Q: How does a small protein grip a surface that mixes charged side chains, greasy patches and exposed backbone? Each polar group it covers gives up water and needs a new partner. Here that surface spans helices, strands and loops of a phosphoglycerate mutase family protein from Ligilactobacillus, and the design is a 67-residue minibinder.

The target is: MTEFYLIRHGKTVFNQEGRFQGGKKDSALLKQSIEDAKKAGEYLKGTHFEAFFSSPMGRSKQTGKAVLEGMGLGDVSIGTIEGLREFDFGNWDGDLVSEHEKSSEFETFFKDPENFVPIEMQGEDYHQFVGRIQHAAEKIHLEHPNGKVLIFAHALVNTFLVKTLLGENLNKIRAEGLVDNTSLCILKTNDFAYFKLKMWNNTDYLK

The starting binder is: SVIDRLFQPGKTFEQSVAVFNEIDAASEAAEAASGDEDDDGAGPRTREQRFNGFKILYKAFLGAQRQ

A: Each trial sets one substitution against the parent, meaning the best design so far. All structures and effects come from comparing computed models of the complex, and none is measured.

Q: Consider A60S. Ala60, in the binder's third helix, rests against the target's His127. Does the substitution raise, lower or preserve binding?

A: It lowers predicted binding, and no reliable arrangement of the complex emerges. A hydroxyl may be costly to bury where a methyl group fits.

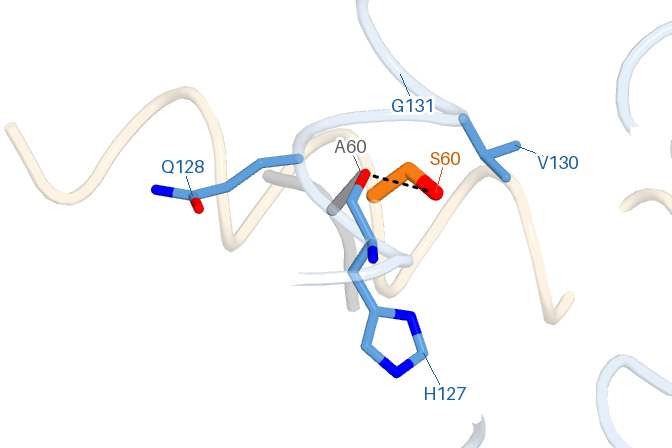
A60S beside target His127, Gln128, Val130 and Gly131, with the old side chain gray, the new one orange and target residues blue. These views use one predicted model apiece and draw its polar contacts as dashes; the description keeps to bonds found in a majority of the models.

Q: Next door, binder Lys59 forms a salt bridge with target Glu114 and leans on His127. After K59V, does the binder hold on more or less avidly?

A: Less avidly, the prediction suggests. Its placement becomes uncertain, but valine has neither the charge nor the reach for that salt bridge, which could explain the loss.

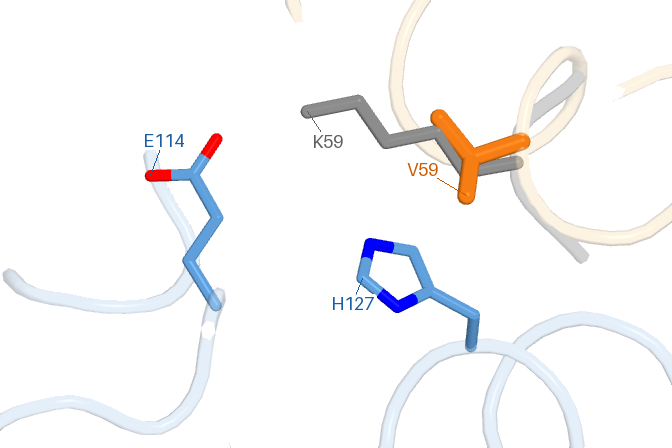
K59V with target Glu114 and His127.

Q: Ser27, in the binder's second helix, hydrogen-bonds to target Asp191. What would you expect from S27A?

A: Expect weaker binding, likely. There is no dependable model of the new contacts, though losing the hydroxyl that partners the carboxylate is a plausible cause.

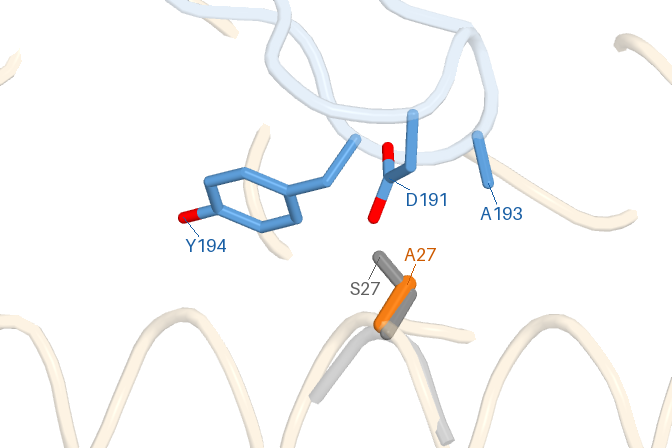
S27A with target Asp191, Ala193 and Tyr194.

Q: Arg45, in a binder loop, hydrogen-bonds to the backbone of target Leu165 and Leu166 and lies against Leu166. Does R45T make a weaker binder?

A: No, a stronger one by prediction, and it becomes the parent. Thr45 keeps the Leu166 contact without arginine's hydrogen bonds. Elsewhere, binder Arg50 settles on target Tyr194, while binder Asp40 leaves target Leu197 and binder Asn52 loses its bond to target Asn169. A compact side chain may let the loop sit more comfortably.

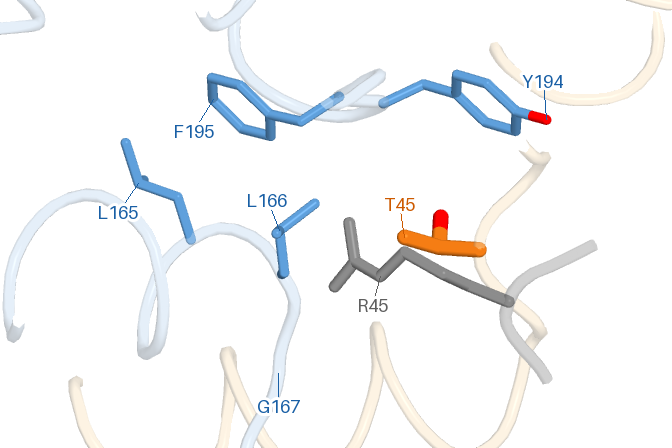
R45T with target Leu165, Leu166, Tyr194 and Phe195.

Q: With that threonine touching target Leu166, is the T45F variant going to bind worse?

A: Yes, it is predicted to be worse, so Thr45 stays. Phenylalanine reaches target Tyr194 and Phe195 as well as Leu166, but touching more need not mean fitting better. Since threonine beats both arginine and phenylalanine, bulk may be unwelcome here.

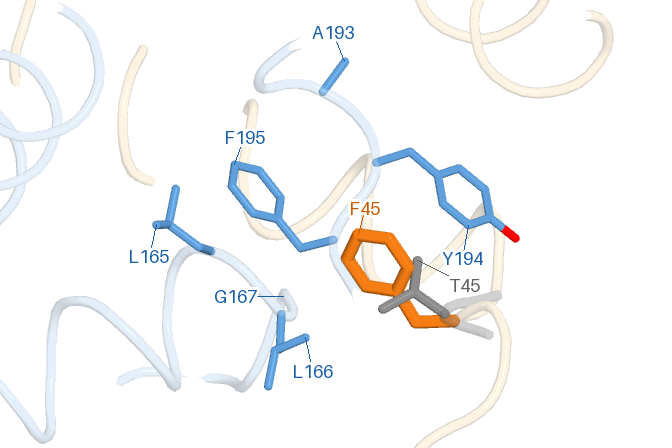
T45F with target Leu166, Tyr194 and Phe195.

Q: Consider D38R. Binder loop residue Asp38 pairs with target Lys188 in the starting design but has no steady partner in the parent. Does reversing its charge raise, lower or preserve binding?

A: It lowers modelled binding. Arg38 finds no lasting partner either, so direct contacts don't explain this. Longer-range repulsion from the target's lysines is one possibility.

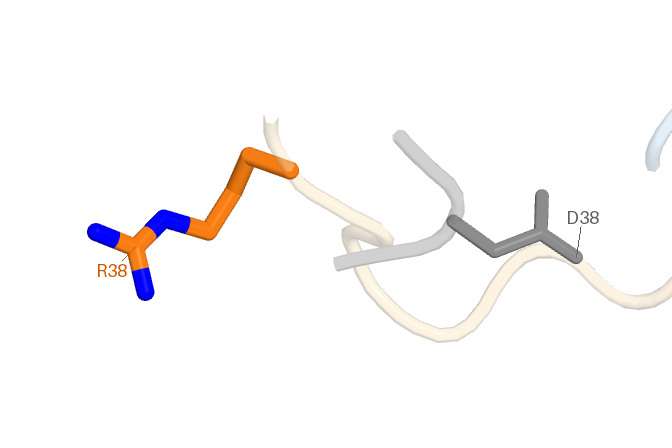
D38R, with the old binder laid onto the new pose and no target residue near enough to draw.

Q: Ala42, in the same loop, touches target Lys196 and Leu197. After A42R, is binding more or less avid?

A: Apparently neither; computed binding looks unchanged, and the parent keeps alanine. Arg42 touches Leu197 but not Lys196, suggesting room for a long side chain with no reward for it.

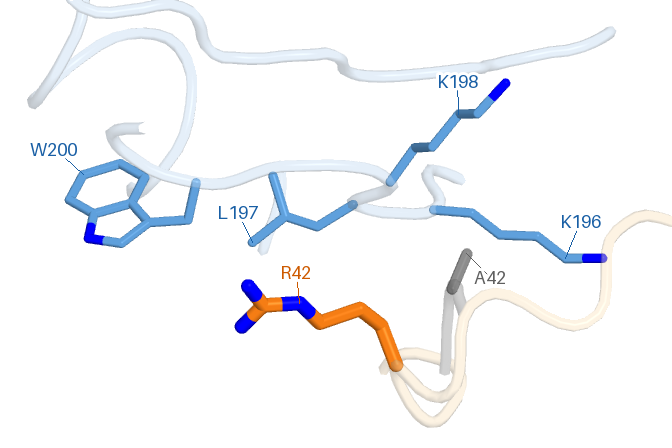
A42R with target Lys196, Leu197, Lys198 and Trp200.

Q: Ile3, in the binder's first helix, lies against target Glu138 and bonds to it through the backbone. What would you expect from I3T?

A: Expect weaker binding, probably. Thr3 keeps the backbone bond and adds a side-chain hydrogen bond to Glu138, but the packing goes, as does binder Ser1's bond to that glutamate. The new polar contact seems a poor trade.

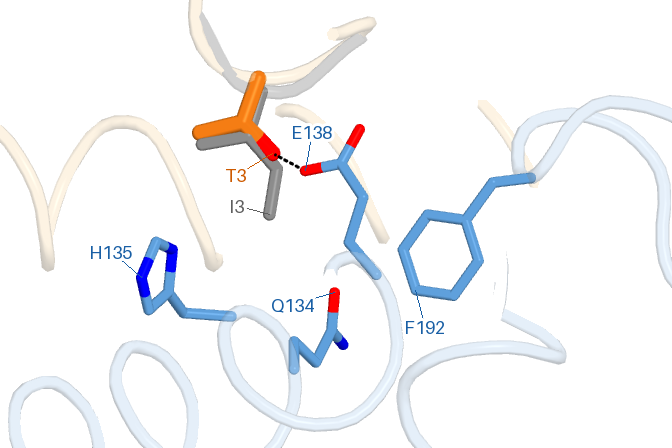
I3T with target Gln134, His135, Glu138 and Phe192.

Q: Back at binder Ala60, against target His127, does A60K make a weaker binder?

A: Yes, far weaker in the prediction, with no trustworthy bound structure. Taken with the serine result, this suggests a snug spot that dislikes polarity and tolerates a long, charged side chain even less.

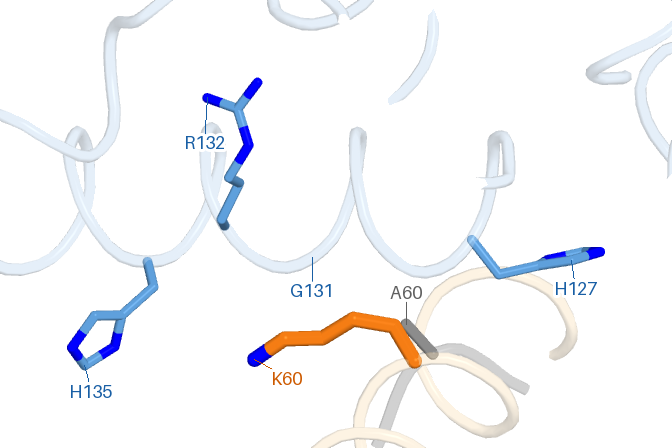
A60K with target His127, Gly131, Arg132 and His135.

Q: One helical turn away, binder Leu57 presses on target Gln134. Is the L57H variant going to bind worse?

A: Yes, much worse, as modelled, and the binder cannot be placed with confidence. Leucine may cover the hydrocarbon part of the glutamine in a way that a flat, polar ring cannot.

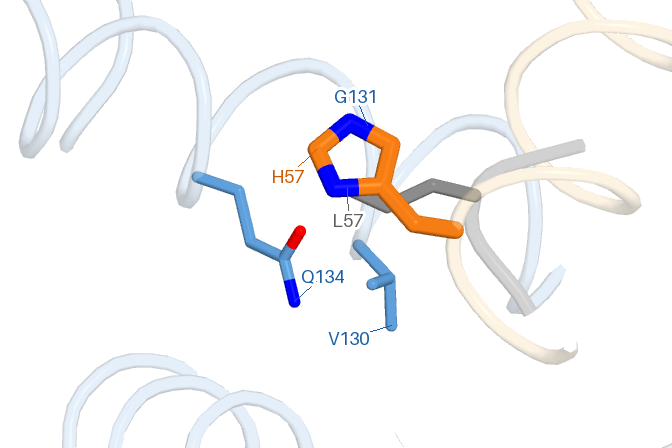
L57H with target Val130, Gly131 and Gln134.

Q: Consider V2N. Binder Val2 hydrogen-bonds to target Glu138 through its backbone. Does this raise, lower or preserve binding?

A: It preserves predicted binding, and valine stays. Asn2 retains that bond and adds others to the backbone of target Asp191 and Phe192. Binder Asn52 regains target Asn169, while binder Asp40 loses its packing against target Lys198. The new bonds may only repay the cost of shedding water.

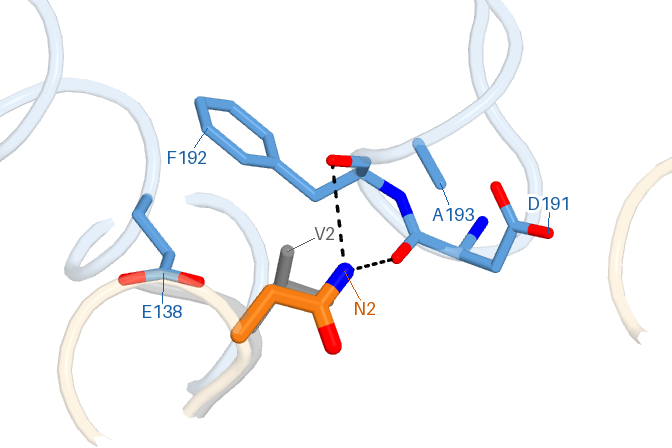
V2N with target Glu138, Asp191 and Phe192.

Q: Ser1, at the binder's tip, touches target Glu138 and hydrogen-bonds to it. After S1R, does the binder bind more or less avidly?

A: Far less avidly, according to the prediction, which yields no convincing docked position. Arginine near glutamate sounds attractive, but it may be too long to fit where the binder's first three residues gather around one carboxylate.

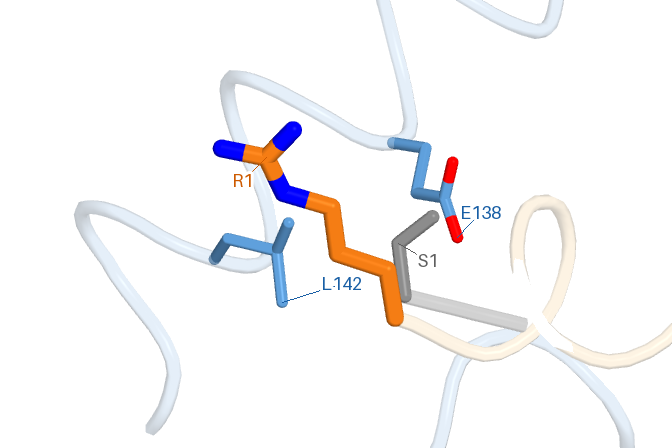
S1R with target Glu138 and Leu142.

Q: In the parent, Asn52 of the binder's third helix only grazes target Gly167. What would you expect from N52A?

A: Expect much weaker binding. Ala52 still just brushes Gly167. Binder Ser27 and Glu28 gain contact with target Tyr194, and binder Pro44 with target Lys196, while binder Ser1 stops nestling against target Glu138. These shifts hint at a reseated binder but don't account for so large a drop.

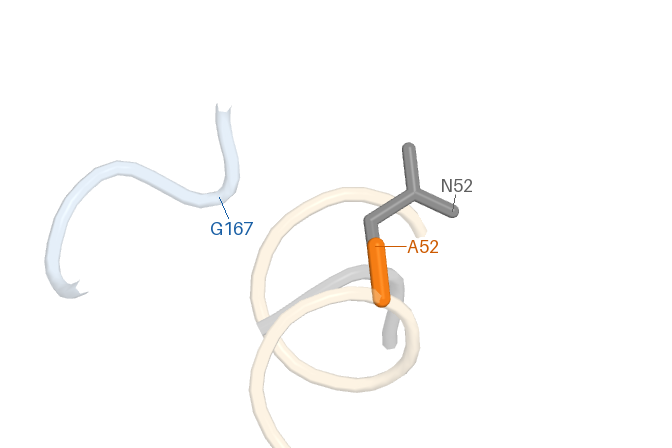
N52A with target Gly167.

Q: Binder Gly53 makes only faint contact with target Thr164 and Gly167. Does G53N make a weaker binder?

A: No, a far stronger one is predicted, and this becomes the parent, with R45T retained. Asn53 hydrogen-bonds to target Gln134 and fits against Thr164. It probably fills space that glycine leaves empty while finding a partner for its amide. Replacing glycine may also steady the helix.

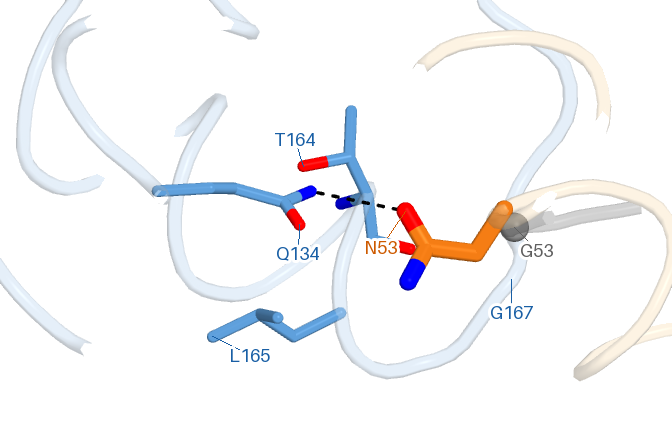
G53N with target Gln134, Thr164 and Gly167.

Q: Gly43, in the binder's loop, hardly reaches target Leu197. Is the G43I variant going to bind worse?

A: No, better in the model, so it is carried forward too. Ile43 makes a backbone-to-backbone hydrogen bond with Leu197, on a target strand. Binder Asp40 gains salt bridges to target Lys188 and Lys198, and binder Ser27 meets target Tyr194, though binder Gln49 leaves target Gly167. Isoleucine branches close to the backbone and favors an extended chain, which may align the loop with the strand.

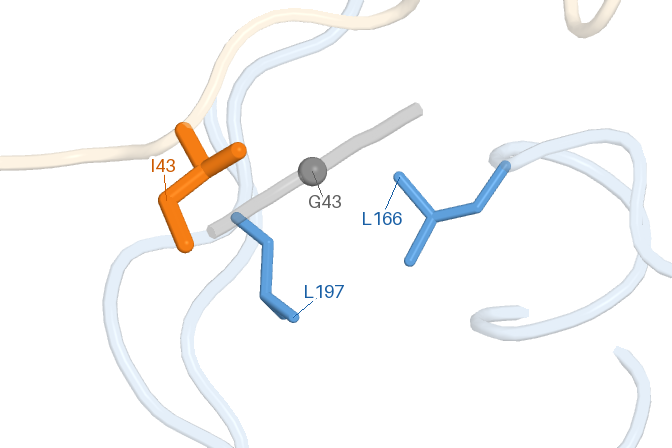
G43I with target Leu166 and Leu197.

Q: Beside it, binder Pro44 rests on target Tyr194. What would you expect from P44G?

A: Expect roughly unchanged binding, so proline stays. Gly44 only skims target Tyr194, Phe195 and Lys196, and binder Ser27 loses its Tyr194 contact. Those contacts may contribute little, or added flexibility may offset their loss.

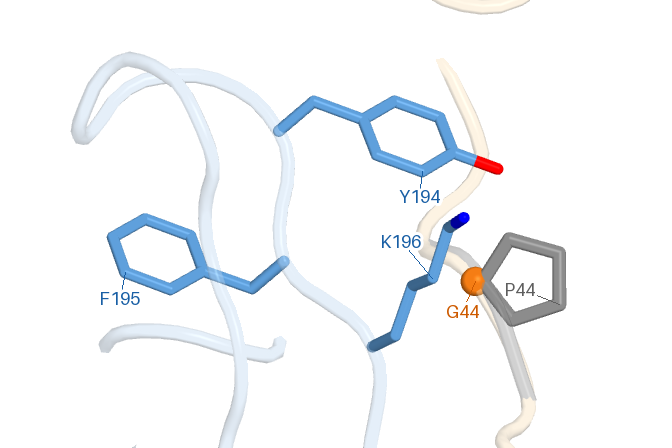
P44G with target Tyr194, Phe195 and Lys196.

Q: Which design ranks best overall?

A: The one carrying G43I/R45T/G53N. Its modelled interface is confident, and its predicted binding is far better than the starting design's.

Its sequence is: SVIDRLFQPGKTFEQSVAVFNEIDAASEAAEAASGDEDDDGAIPTTREQRFNNFKILYKAFLGAQRQ

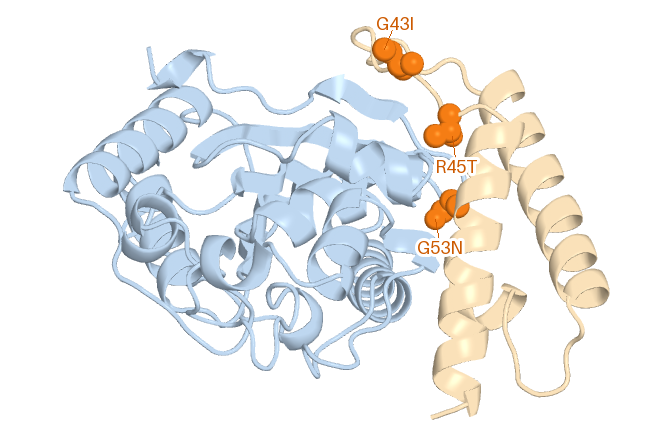
The whole final complex, with the target pale blue, the binder pale orange and the G43I/R45T/G53N side chains as orange spheres.

Q: So what does this target want from a binder?

A: Along the binder's third helix, the predictions favor Asn53 reaching target Gln134 and Thr164, nonpolar Leu57 on Gln134, and long Lys59 and small Ala60 beside target His127. Binder Asn52, near target Gly167, is strongly preferred to alanine. Binder Ile56 covers target Val130, Thr164 and Leu170, though no trial tests it.

Around target Glu138, they favor a small hydrogen-bonding residue at binder position 1, backbone bonds from positions 2 and 3, and a nonpolar side chain at 3. Binder position 27 does better with a hydroxyl for target Asp191.

In the binder's loop, they favor branched Ile43 and Thr45, whose backbones pair with target Leu197 and Phe195 in the final model, and aspartate over arginine at 38. Binder positions 2, 42 and 44 tolerate the substitutions tried.

The predictions argue against bulk at binder positions 1, 45 and 60, polar replacements at 3, 57 and 60, and glycine at 43 or 53. They also caution against judging a substitution by added contacts alone, since these can accompany better, unchanged or worse predicted binding.